Q: The target is a CheW-like domain-containing protein: MANDKTLTIPAVDLTQEQIQSLITTSTGFLDVYEIPVHGDVPILIPQNMILSAMNVKGNVAQVEWHDKHLPTYIVHQPELDDVTALVVEGEQESTRFAVLCDNMPNSMRLRISEVVDVEKATPEQTYLYVQVNGIDYQVPNLRAIEQQVFA

The starting minibinder is: ESWEERLENARRKIKILIIAFGEKEFSKLRKRVREVRTEEEFEEFLREFIKVFLSFPPKMREKIIKELKSQ

Where do they meet?

A: Binder helices 1, 3 and 4 gather around the target helix bearing Ile19, Leu22, Ile23 and Thr24. Helices 1 and 2 and their connecting loop also reach a patch including the target's Leu30, Ile112, Val115 and Tyr127. All structures and outcomes here are a model's predictions, plausible but unverified by measurement.

Q: Good or bad for binding: E23I?

A: Bad, the model predicts. Glu23, in the binder's first loop, forms a salt bridge with the target's Arg143. Isoleucine touches that arginine but cannot pair with its charge, which may explain the loss.

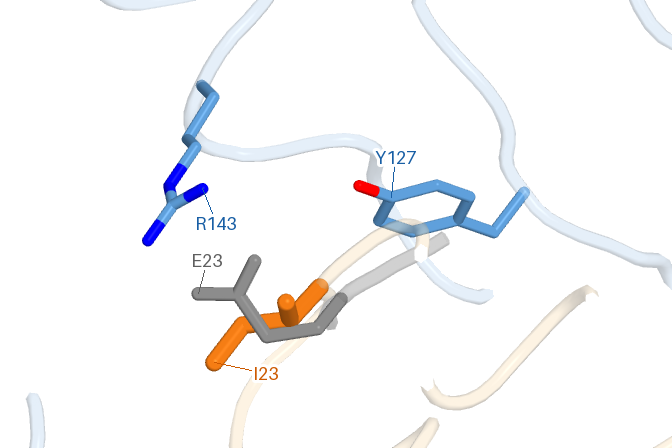
E23I near the target's Tyr127 and Arg143, with the old side chain gray, the new one orange and target residues blue. In every panel, a dashed line is a polar contact in that particular model; the discussion ignores those that don't recur across predictions.

Q: Does F49Y bind more tightly than the parent, the best design so far?

A: No; predicted binding is weaker. Phe49, on binder helix 3, rests against the target's Ile19 and Ile23. Tyrosine instead contacts target Leu22, hydrogen bonding to its backbone, and the binder shifts. The added hydroxyl seems to fit this greasy spot poorly.

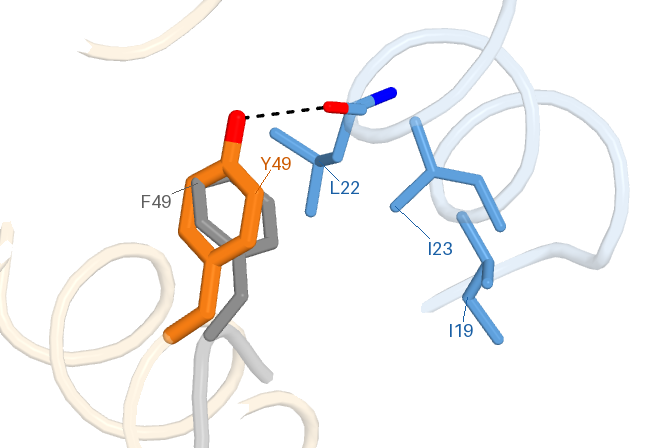
F49Y with the target's Ile19, Leu22 and Ile23.

Q: Should E67Q bind worse than the parent?

A: No, it is expected to bind about the same. Glu67, on binder helix 4, only grazes the target's Leu30. Glutamine hydrogen bonds to the backbone of target Phe29, but contacts elsewhere come and go, with no net benefit.

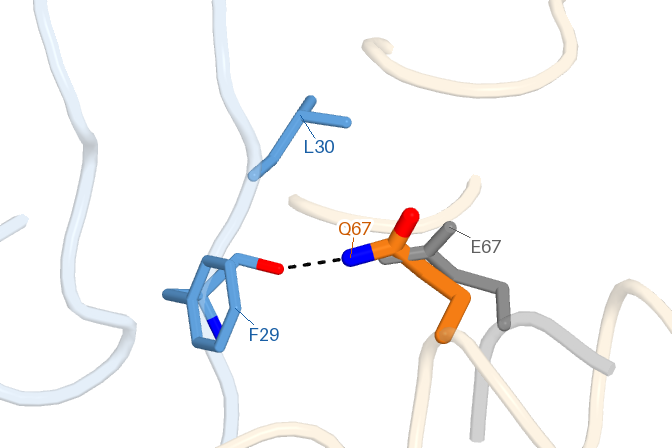
E67Q with the target's Phe29 and Leu30.

Q: Is the R6Q variant a weaker or stronger partner?

A: Weaker, in the model. Both side chains, on binder helix 1, lie against the target's Thr24. Binder Phe53 and Ile65 lose touch with target Val12, but the local contacts offer no clear cause.

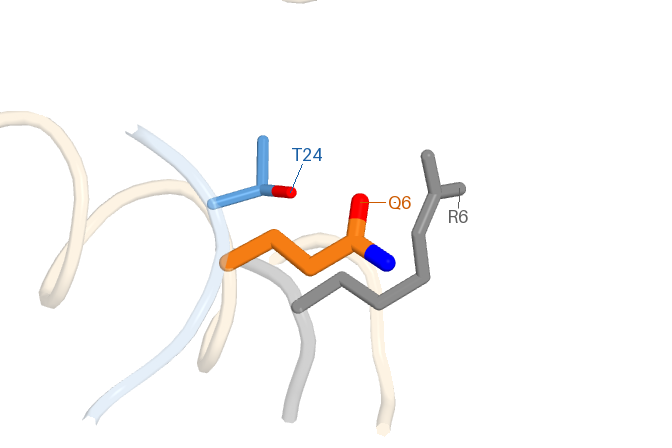
R6Q with the target's Thr24.

Q: Does F49W improve binding, or is it a liability?

A: It's a predicted liability. Tryptophan keeps phenylalanine's contacts with the target's Ile19 and Ile23, adds Leu22 and hydrogen bonds to the Ile19 backbone. Yet contacts with target Val12 and Arg143 disappear. Like tyrosine, it may be too large here.

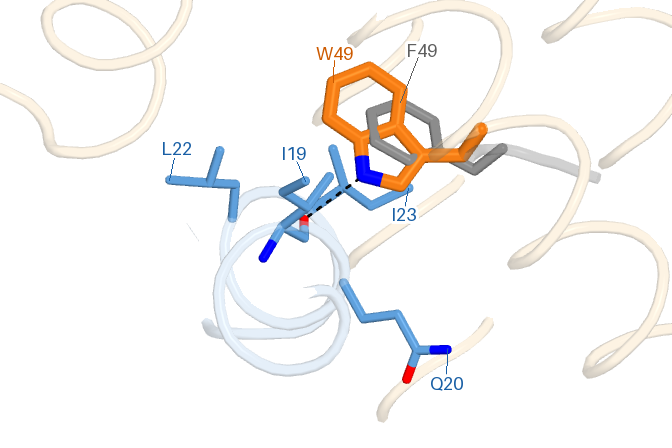
F49W with the target's Ile19, Gln20, Leu22 and Ile23.

Q: Summarise the binding consequence of K13L.

A: Reduced binding is predicted. Lys13, on binder helix 1, leans on the target's Ile23 and Thr27 and hydrogen bonds to Thr25 and the Leu22 backbone. Leucine keeps only the Ile23 contact, so the lost amine probably matters.

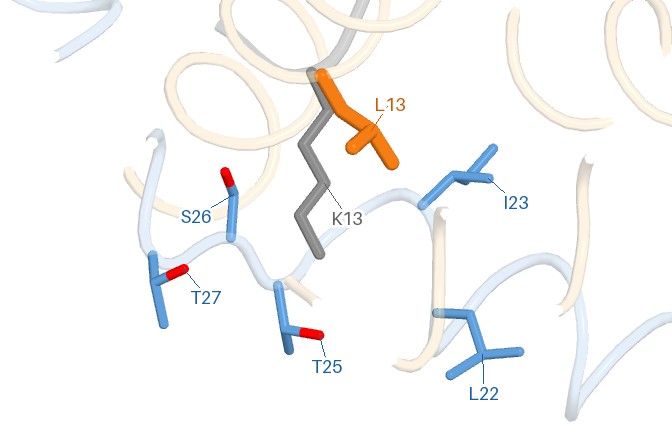
K13L with the target's Leu22, Ile23, Thr25 and Thr27.

Q: Is Q71V good or bad for binding?

A: Bad, by prediction. Gln71, the binder's last residue, skims the target from Ser26 to Phe29. The model cannot place the valine variant with confidence, so the reason stays unclear.

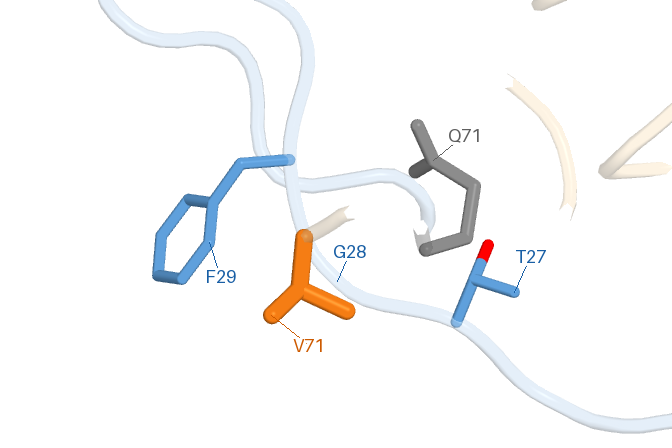
Q71V with the target's Thr27, Gly28 and Phe29.

Q: Does I16T bind more tightly than the parent?

A: Yes, it is predicted to bind far more tightly. Ile16, on binder helix 1, presses on the target's Ile112, while threonine only brushes Thr27, Leu30 and Ile112. Binder Lys13 gains a hydrogen bond to the target's Ser26 backbone, and binder Lys15 and Ala20 reach target Val115 and Leu30, respectively. Perhaps the smaller, more polar side chain lets the helix settle. This variant becomes the parent.

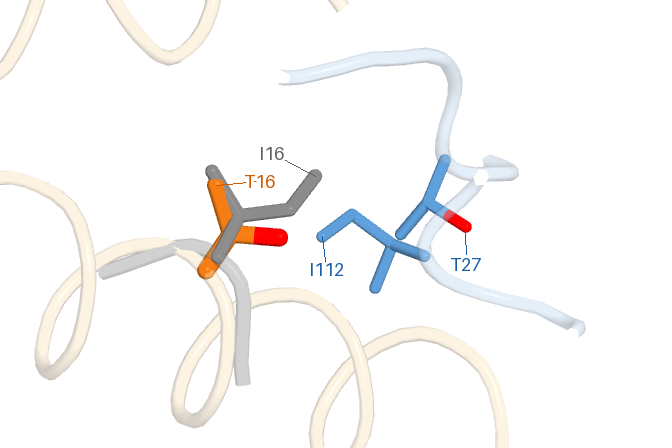
I16T with the target's Thr27 and Ile112.

Q: Should I50V bind worse than this parent?

A: Yes, worse binding is expected. Valine, on binder helix 3, meets the same target residues as isoleucine: Gln16, Ile19 and Gln20. But binder Leu46 loses its backbone hydrogen bond to Gln20, and binder Leu54 leaves target Ile9. The shorter side chain may seat the helix differently.

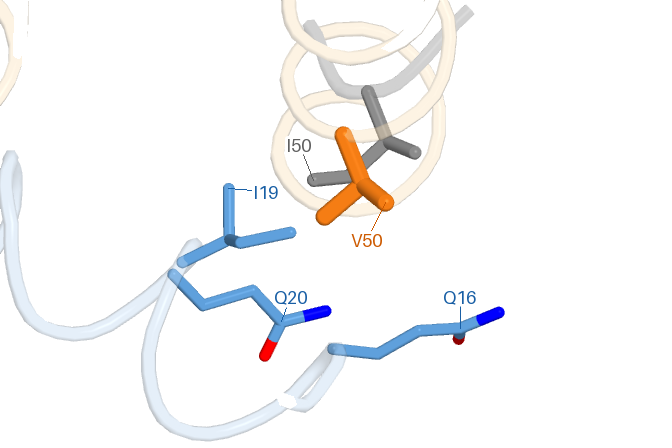
I50V with the target's Gln16, Ile19 and Gln20.

Q: Does E62K make a weaker or stronger partner?

A: Neither, the model suggests. Both residues, on binder helix 4, touch the target's Ala11. That neighbour is uncharged, which may be why reversing the charge matters little.

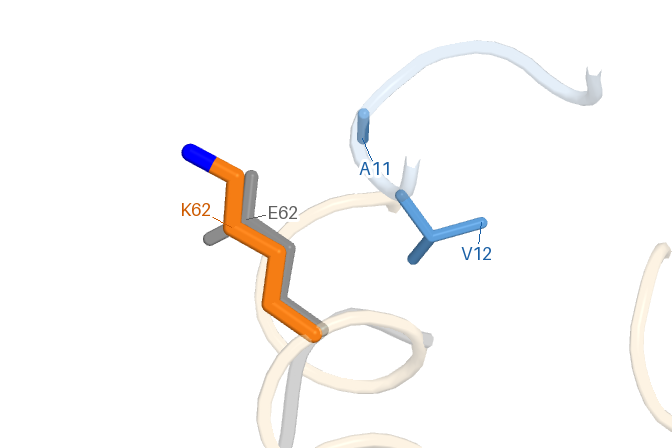
E62K with the target's Ala11 and Val12.

Q: Is G22Q an improvement or a liability?

A: Neither; it's predicted to be neutral. Gly22, in the binder's first loop, hydrogen bonds through its backbone to the target's Tyr127. Glutamine preserves that bond and reaches target Leu142, apparently to little effect.

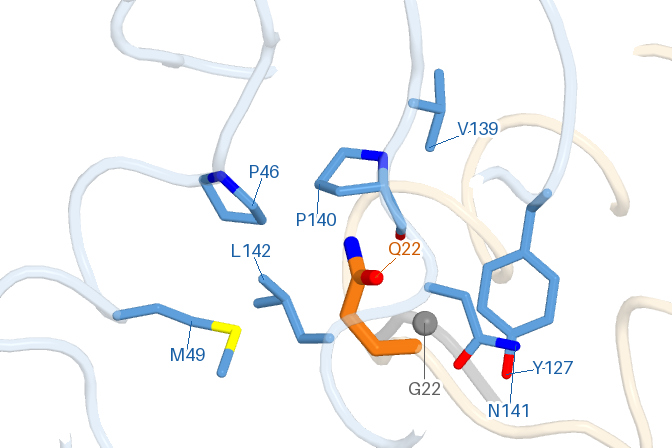
G22Q with target residues including Tyr127 and Leu142.

Q: Sum up what S27E does to binding.

A: It reduces modelled binding. Serine and glutamate, on binder helix 2, both touch the target's Tyr127, so the contacts leave the decline unexplained.

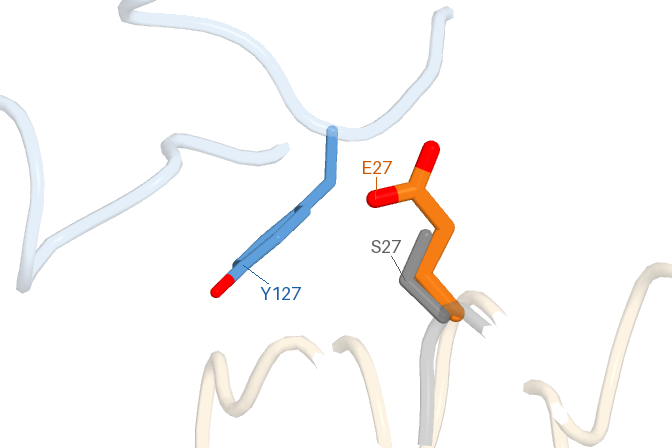
S27E with the target's Tyr127.

Q: Good or bad for binding: E67F?

A: Neither good nor bad, as modelled. Binder Glu67 skims the target's Phe29 and Leu30, while phenylalanine rests on Leu30. Binder Lys15 gains contacts as Lys13 loses hydrogen bonds. With glutamine also neutral, this position looks tolerant.

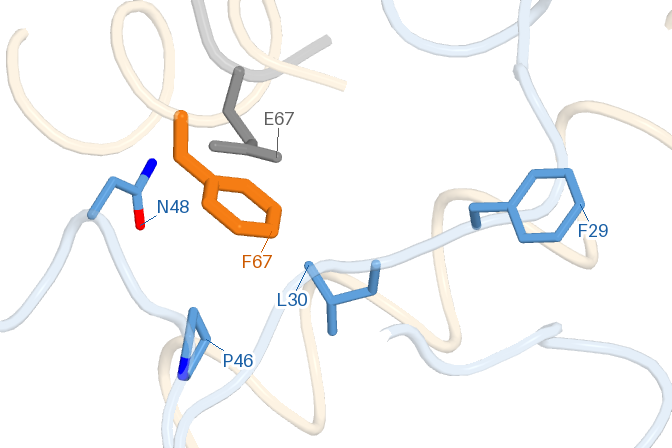
E67F with target residues including Phe29 and Leu30.

Q: Does K15F bind more tightly than the parent?

A: No; predicted binding is far weaker. Lys15, on binder helix 1, touches the target's Val115, hydrogen bonds to its backbone and forms a salt bridge with Asp117. Phenylalanine trades those polar bonds for a nest among target Leu30, Val115, Leu128, Val130 and Val139. Meanwhile binder Lys13 loses contacts from target Thr25 to Thr27, suggesting that the ring disturbs the helix's fit.

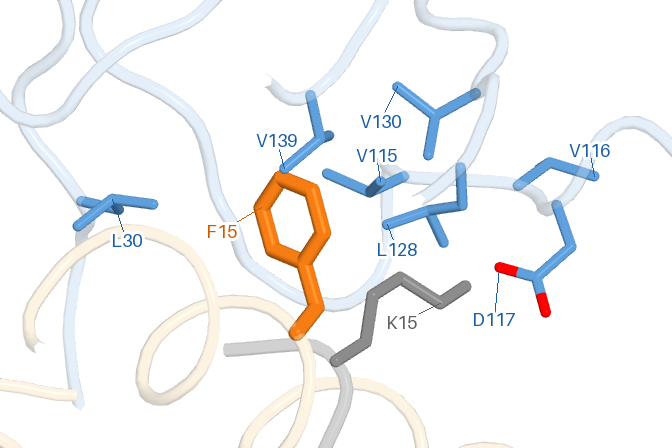
K15F with target residues including Leu30, Val115, Asp117 and Val139.

Q: Should K15L bind worse than the parent?

A: No, it should be about the same, the model says. Leucine also gives up lysine's hydrogen bond and salt bridge, keeping just the contact with target Val115. Those bonds therefore seem dispensable, pointing to bulk or shape as phenylalanine's problem.

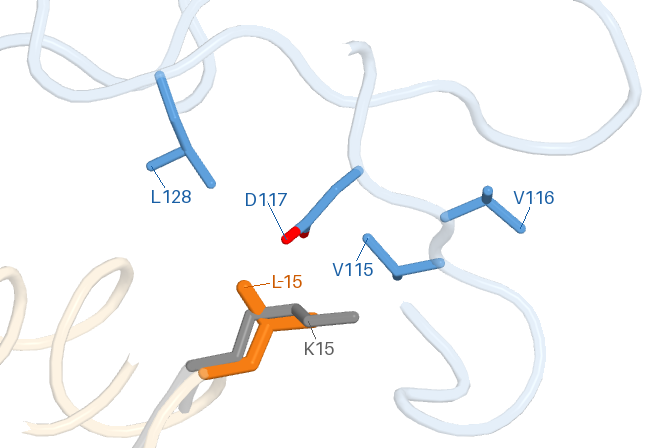
K15L with target residues including Val115 and Asp117.

Q: Is the E23H variant a weaker or stronger partner?

A: Far weaker, by prediction. In this parent, binder Glu23 only grazes the target's Tyr127 and Arg143, and histidine grazes Glu91 and Tyr127. Distant contacts with target Ile9, Ala11 and Gln20 vanish. Taken with isoleucine, this suggests an acid is preferred, though such faint local contacts cannot explain so large a drop.

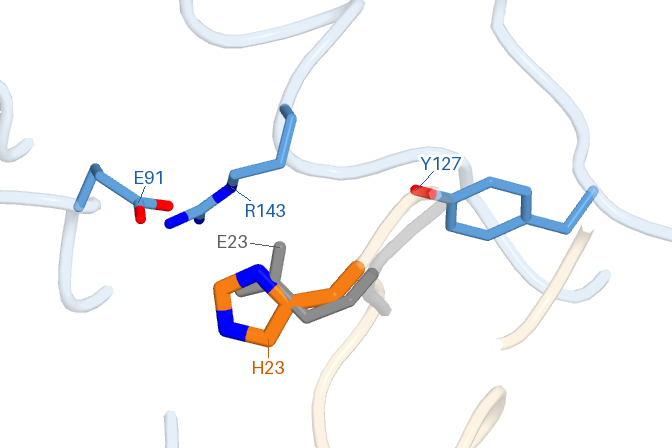
E23H with the target's Glu91, Tyr127 and Arg143.

Q: Does I18E improve binding, or is it a liability?

A: It improves predicted binding. Ile18, on binder helix 1, lies against the target's Tyr127. Glutamate keeps that contact and adds a hydrogen bond, a likely source of the gain, since a carboxylate pairs well with tyrosine's hydroxyl. Binder Lys15 also gains a bond to the target's Ile112 backbone, while some of binder Lys13's bonds are lost. The swap is kept.

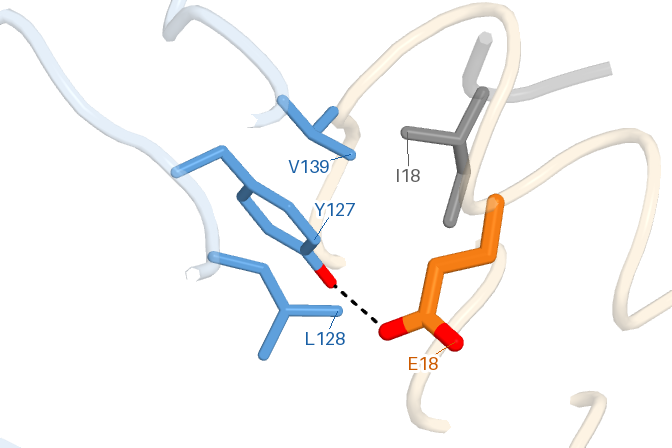
I18E with the target's Tyr127, Leu128 and Val139.

Q: Which design is best overall?

A: I16T+I18E, predicted to bind far better than the starting design, with a confidently modelled interface: ESWEERLENARRKIKTLEIAFGEKEFSKLRKRVREVRTEEEFEEFLREFIKVFLSFPPKMREKIIKELKSQ

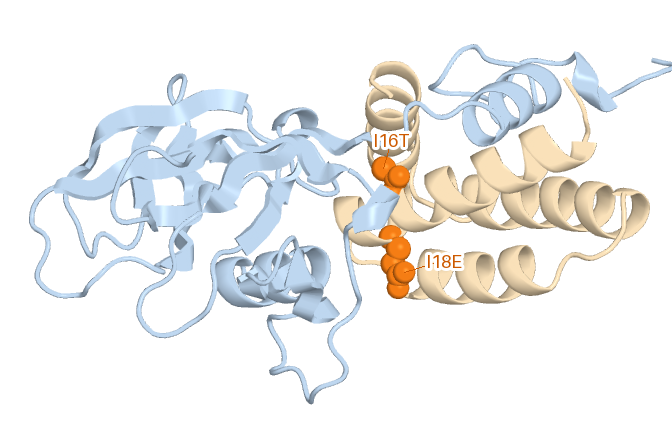
The final complex, target pale blue and binder pale orange, with the side chains changed from the start as orange spheres.

Q: What does this target want from a binder?

A: The predictions favor a closely fitted hydrophobic face against the target's Ile19 and Ile23, with phenylalanine at binder position 49 and isoleucine at 50. On binder helix 1, they favor Lys13 bonding to the target backbone around Leu22 and Thr25, a small threonine at 16 beside target Ile112, and glutamate at 18 for target Tyr127. Binder position 15 accepts lysine or leucine against target Val115, and binder Glu23 is best kept near target Arg143.

Binder positions 22, 62 and 67 tolerate the swaps tried, while Arg6, Ser27 and Gln71 fare better than their replacements for unclear reasons. The predictions argue against phenylalanine at 15, larger rings at 49, valine at 50, leucine at 13 and losing the acid at 23, even where a swap brings new contacts.